Engineer: The target is a polyketide cyclase from Actinomycetes: MWSTQHSQITDVSIPALWRTFIAVHSGELTLPGGDHFEPERELAVGTRIAMTPAGQEQVISTVTEFVPEKRYADETPFNGLILTFRHEFEPVKEGTRITHTLEITGEEVDTIGAHIGPGISSDFPAQMNELIKAARAS

The starting nanobody, numbered sequentially along its chain, is: QLQLVESGGGLVQAGGSMRLSCAASGTLYILFMGWHRQAPGKQRELVAKILDEFTIYDDSVKGRFTISRDNTKNTVYLQMNSLKVEDTAVYYCAAEVWGGGPFIYWGQGTQVTVSS

Predicted complex (target, then binder):
Amino acid sequence: MWSTQHSQITDVSIPALWRTFIAVHSGELTLPGGDHFEPERELAVGTRIAMTPAGQEQVISTVTEFVPEKRYADETPFNGLILTFRHEFEPVKEGTRITHTLEITGEEVDTIGAHIGPGISSDFPAQMNELIKAARAS
Amino acid sequence: QLQLVESGGGLVQAGGSMRLSCAASGTLYILFMGWHRQAPGKQRELVAKILDEFTIYDDSVKGRFTISRDNTKNTVYLQMNSLKVEDTAVYYCAAEVWGGGPFIYWGQGTQVTVSS
């Protein structure tokens, strides 16, 4: 397994962050620079989510963890590997700690995981900043 | 945004060689770069792709085609040797990127014609 994460502390509440996060993944909201998500049904473990970037083929992710106001994860196939994206919201003294984790698994992970992981996770800080900004405005 | 600029292509006799190049520019992080081809009446199919030292080739071109990448120029090259008439196709540069999901950006395509 190859893994990386990005964490940030914000004064925005967990209910506000979670509500905004779910609005994005349910397709109600599209953040600046973000993708539009189309879940097949209400978000729960096993729900498939489609994403069709302009001019591109559809990408399907599957929800693997769903714990309201605590944790969400989904997985996406990529080049024979499985990419798992986990989002965690944790209360801390200064507010909320948000953690975004990428885990890469599969047969070739020891050979190509470290080569693709940094690129795939490079926008985690920007994504997190846009989520916080939107949650603050809500 | 990602822009792909292809060069090379044209007419070559069977048994000959040709080199294609493709330069990428833009703000997206590129994982794999490579080449696909589309022959008349057929689907677009992978020819070769590369990430660092990791290469993938279609079986029909192994031993004849060599892909390489200059990361300092963000440019990929396809050296095509021992060309056959069945290699005739439009060759598309492809960049596999990540931006919230896996995407493939395509070049305009360049015609390679192998005559007997």

Analyst: All structures and binding outcomes here are computed, not measured.

Engineer: What does L51D+F103S do in the first round?

Analyst: It gives a large predicted loss. Binder Leu51 in CDR2 starts against target His115, and binder Phe103 in CDR3 against target Pro53 and Gln56. The variant cannot be placed reliably. Losing hydrophobic surface may explain that, but neither mutation can be singled out.

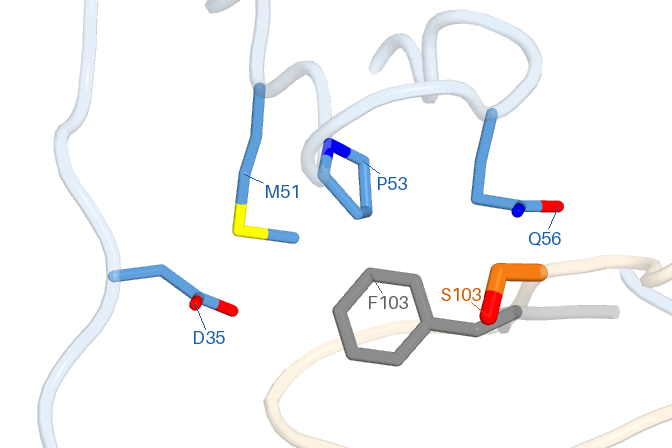
F103S near target Pro53 and Gln56, with the old side chain gray, the new one orange and target residues blue. In every panel, a dashed line is a polar contact in that particular model; the text follows the consensus of the predictions, so the two can differ.

Engineer: What about P102T?

Analyst: A loss is predicted. Binder Pro102 rests on target Val59 and Phe78, and with threonine no convincing complex forms. A hydroxyl may suit this nonpolar patch poorly.

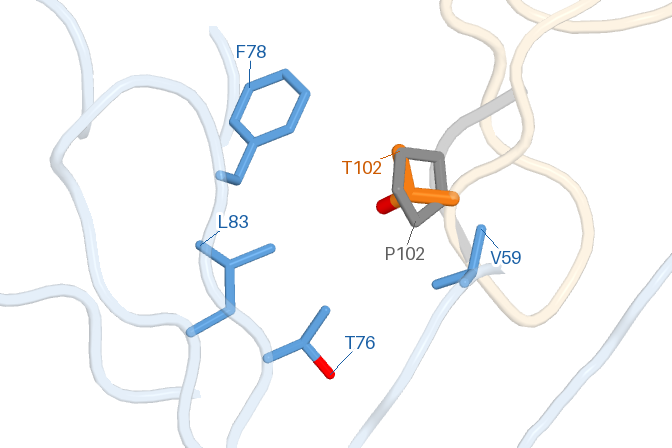
P102T beside target Val59 and Phe78.

Engineer: And F54D?

Analyst: Also a predicted loss, so the start remains the running best. Binder Phe54 lies against target Ile112. The variant's placement is uncertain, but a carboxylate is plausibly a poor neighbor for that hydrocarbon side chain.

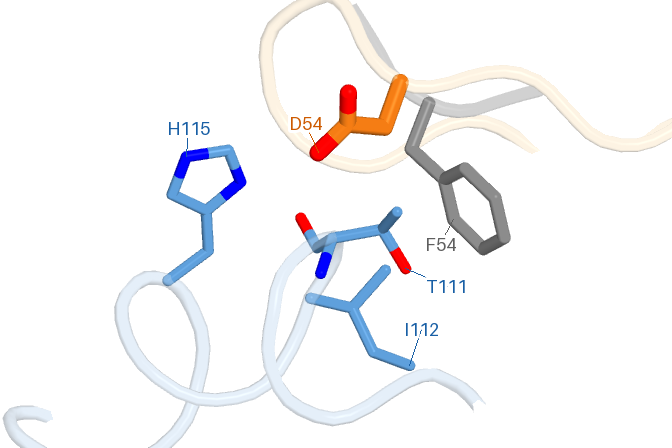
F54D with target Thr111, Ile112 and His115.

Engineer: How does G99D+P102L fare?

Analyst: It brings a predicted gain and becomes the running best. Binder Leu102 still touches target Val59 and Phe78, adds Thr76, and forms a backbone-to-backbone hydrogen bond with Val59. Unlike proline, leucine has a backbone NH to donate. Binder Gly99 only grazes target Asp35, while Asp99 puts a like charge near it. Leucine thus seems the likelier contributor, though the mutations are not separated. Elsewhere, binder Phe32 gains packing on target Phe78 and Ile112, while binder Trp98 leaves target Phe78 and Leu83.

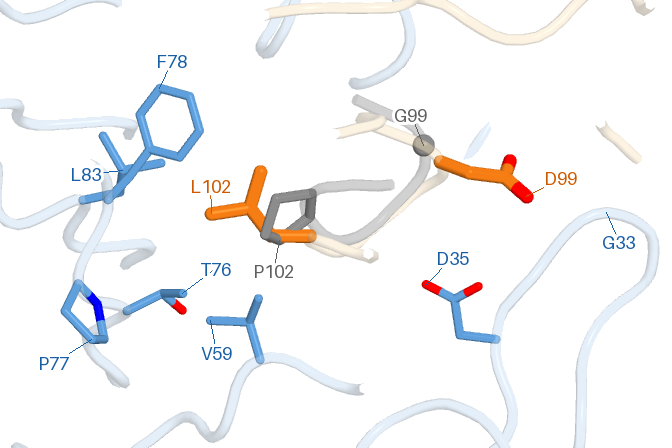
G99D+P102L with target Asp35, Val59, Thr76 and Phe78.

Engineer: With both carried forward, what does L31N do?

Analyst: The predicted loss is large. Binder Leu31 in CDR1 nestles against target Phe78 and Ile116, and asparagine leaves no dependable binding arrangement. An amide there would probably give up water without finding hydrogen-bond partners.

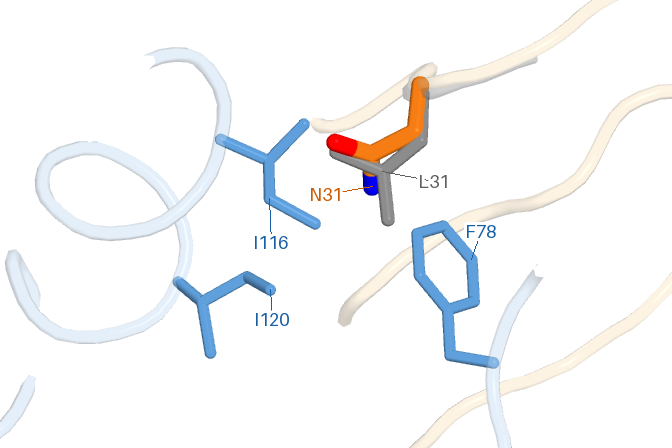
L31N among target Phe78, Ile116 and Ile120.

Engineer: What comes of F103K?

Analyst: A predicted loss. In the running best, binder Phe103 contacts target Asp35, Met51 and Thr52; lysine lies along Pro53 and Gln56 instead. Binder Ile104 also loses its backbone pairing with target Glu57, although it gains a bond to Gln56. A flexible, charged chain may fill this site less well than the ring.

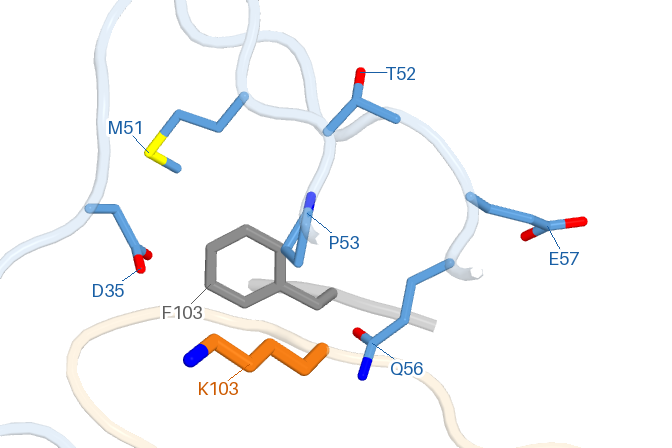
F103K with target Asp35, Met51, Thr52, Pro53 and Gln56.

Engineer: How about F54Q?

Analyst: This round yields a predicted gain, and Gln54 joins the running best. Binder Phe54 touches target Thr111, Ile112 and His115, whereas glutamine keeps only Ile112, so local packing does not explain the result. Farther away, the backbone of binder Ile104 regains its hydrogen bond to target Gln56. Given the earlier aspartate result, this position may accept neutral polarity more readily than negative charge.

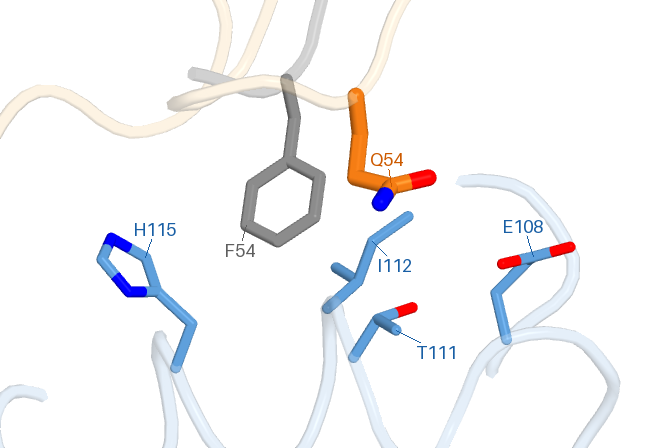
F54Q beside target Thr111, Ile112 and His115.

Engineer: What happens with L51Y?

Analyst: It produces a large predicted loss. Binder Leu51 sits against His115 and Ile116 on a target helix, and the tyrosine variant has no trustworthy placement. The bigger ring may not fit comfortably there.

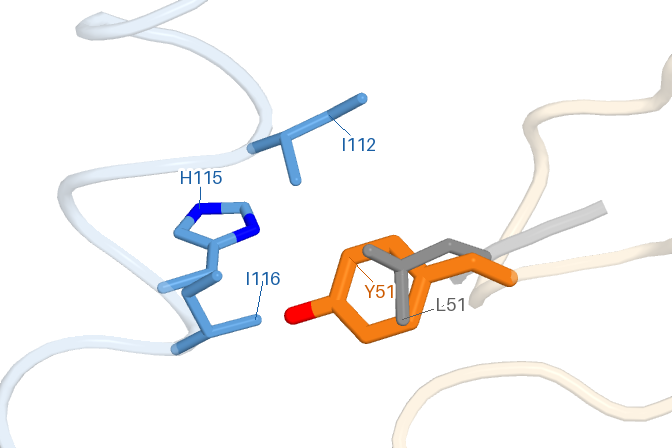
L51Y near target Ile112, His115 and Ile116.

Engineer: And Y105G?

Analyst: Another large loss is predicted. Binder Tyr105 leans on target Gln56, while glycine makes no lasting contact. Binder Ile104 also loses its bond to target Gln56, and binder Trp106 its packing against target Glu57. Glycine's flexibility may loosen this whole end of CDR3.

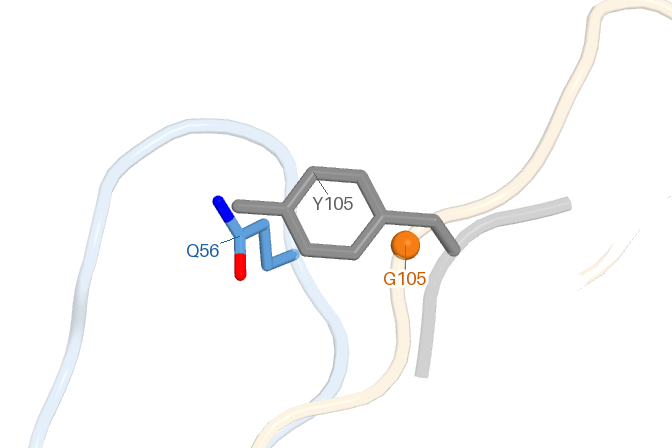
Y105G next to target Gln56.

Engineer: Where does L31D+Q54P land?

Analyst: At a large predicted loss. Binder Leu31 covers target Phe78 and Ile116, and binder Gln54 meets target Ile112; the variant's contacts are uncertain. Aspartate could bury a charge and proline could distort CDR2, but their effects cannot be separated.

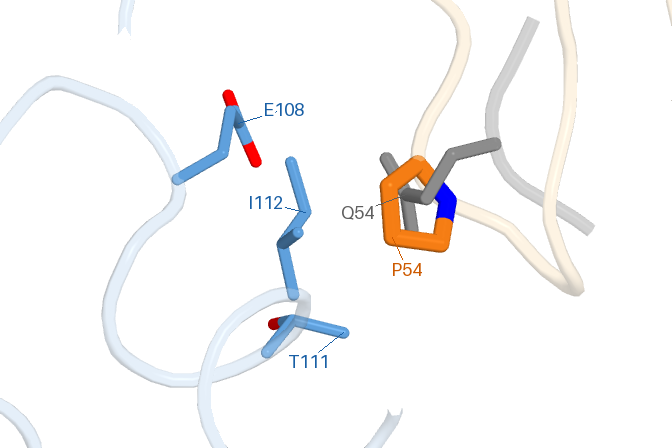
Q54P with target Glu108, Thr111 and Ile112.

Engineer: What does F103K do now that the binder carries Gln54?

Analyst: This time the predicted loss is large. Binder Phe103 now lies among target Met51, Thr52, Pro53, Gln56 and Gln58, and lysine yields no reliable complex. Both backgrounds favor the ring, probably for its broad packing surface.

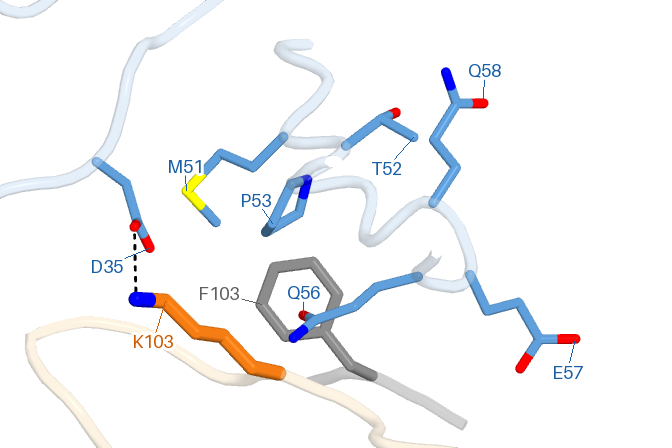
F103K among target Met51, Thr52, Pro53, Gln56 and Gln58.

Engineer: How does L102I compare?

Analyst: It gives a predicted gain, so Ile102 enters the running best. Both binder residues touch target Val59, Thr76 and Phe78 and pair with the Val59 backbone, so the contacts do not explain the difference. Isoleucine's beta branching may favor an extended backbone suited to that pairing.

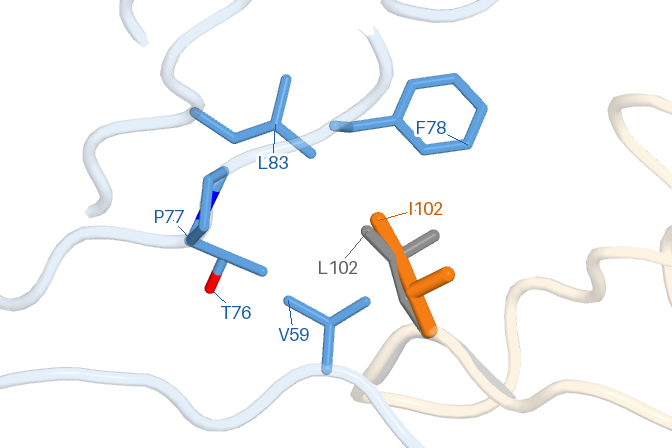
L102I beside target Val59, Thr76 and Phe78.

Engineer: What about E96Q?

Analyst: The prediction is a large loss. At binder position 96, glutamate and glutamine both contact target Phe78 and hydrogen-bond to Asn79, though binder Phe32 loses touch with target Ile112. A charged acceptor may make the stronger bond, but the contacts hardly account for the size of the effect.

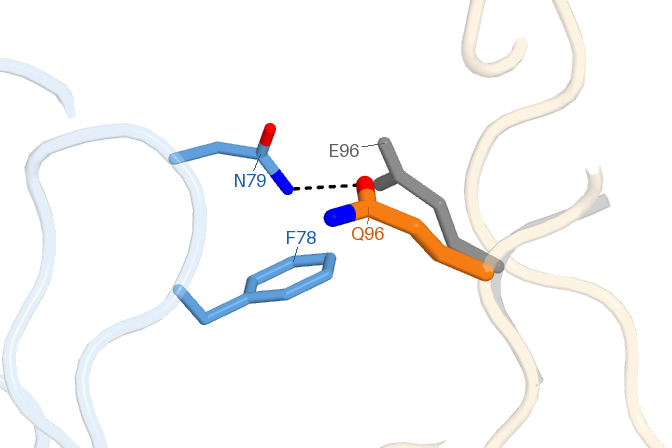
E96Q with target Phe78 and Asn79.

Engineer: And D52Y?

Analyst: It comes out as a predicted loss. Binder Asp52 only brushes target His115, while tyrosine settles against it. However, binder Phe32 again parts from target Ile112, suggesting that the added bulk disturbs nearby packing.

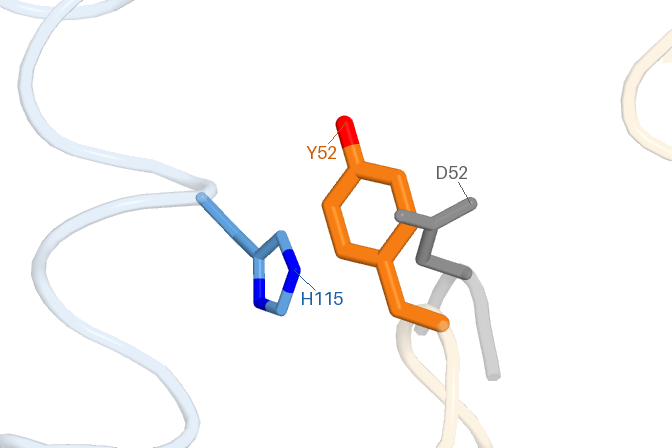
D52Y next to target His115.

Engineer: What follows from F32G+L51F?

Analyst: A large predicted loss. Binder Phe32 contacts target Phe78, Asn79 and Ile112, and glycine holds none of them. Binder Leu51 touches only target Ile116, whereas phenylalanine also reaches Phe78, Asn79, Leu81 and Ile112. The new ring appears to occupy the vacated space without rescuing the pair. Binder Phe103 and Ile104 also lose their contacts with target Gln56.

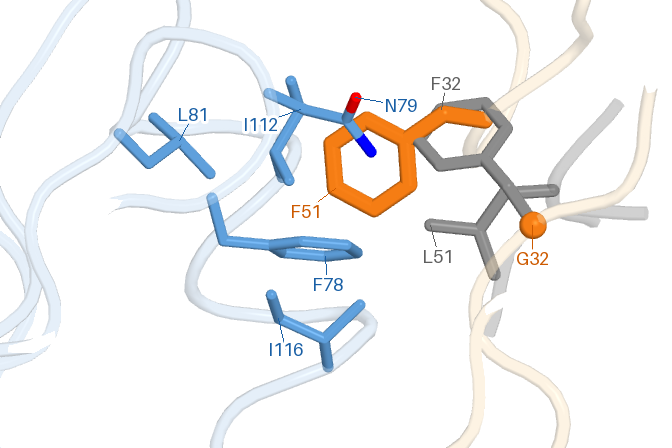
F32G+L51F with target Phe78, Asn79, Leu81, Ile112 and Ile116.

Engineer: How does L51Y+F103R do?

Analyst: It shows a large predicted loss. Binder residue 51 moves from target Ile116 to His115. Binder Arg103 forms a salt bridge with target Asp35 and touches Pro53 and Gln56, giving up phenylalanine's contacts with Met51 and Gln58. Binder Ile102 and Ile104 lose their backbone pairing with target Val59 and Glu57, which may outweigh the new bonds. Since L51Y alone is costly, arginine's share is unclear.

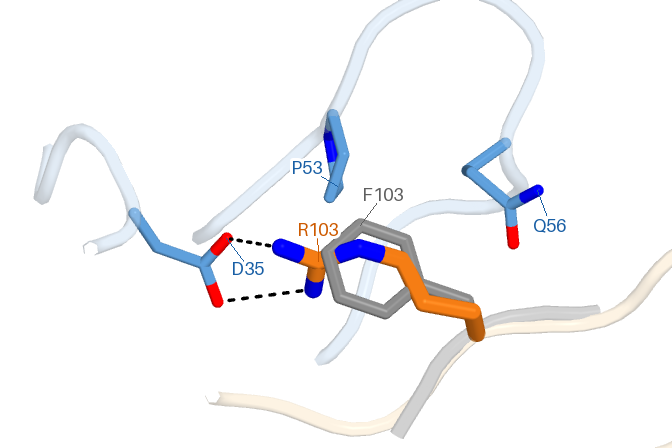
F103R near target Asp35, Pro53 and Gln56, with the old binder laid onto the new pose.

Engineer: Which design is best overall?

Analyst: The one carrying F54Q+G99D+P102I, a large predicted gain over the start, with a confidently modelled interface: QLQLVESGGGLVQAGGSMRLSCAASGTLYILFMGWHRQAPGKQRELVAKILDEQTIYDDSVKGRFTISRDNTKNTVYLQMNSLKVEDTAVYYCAAEVWDGGIFIYWGQGTQVTVSS

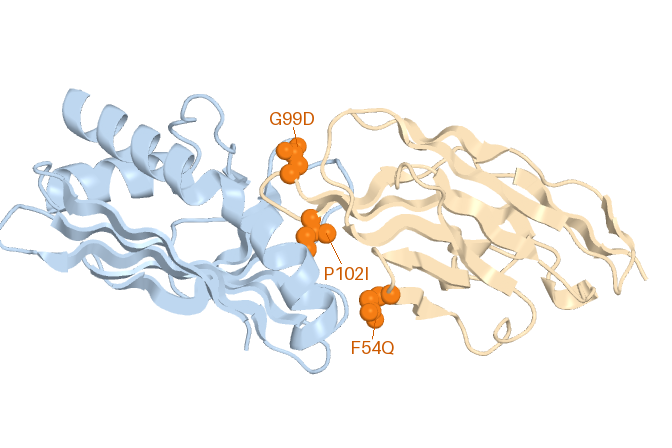
The whole final complex, with the target pale blue, the binder pale orange and side chains that differ from the start as orange spheres.

Engineer: What does this target want from a binder?

Analyst: The predictions favor hydrophobic cover over target Phe78 and the helix bearing Ile112, Ile116 and Ile120, supplied by binder Leu31, Phe32, Leu51 and Trp98. Target Asn79 takes hydrogen bonds from binder Lys49 and Glu96, with glutamate preferred over glutamine. Lys49 and Trp98 are never varied, so their roles rest on contacts alone.

Along the binder's CDR3, they favor isoleucine at 102, aromatic rings at 103 and 105, and backbone pairing with target Val59 and Glu57. Neutral glutamine suits binder position 54.

They disfavor polar replacements at binder position 31, tyrosine at 51 or 52, aspartate at 54, threonine at 102, lysine at 103 and glycine at 105. An extra contact or salt bridge is no sign of a predicted gain when the surrounding packing or backbone pairing gives way.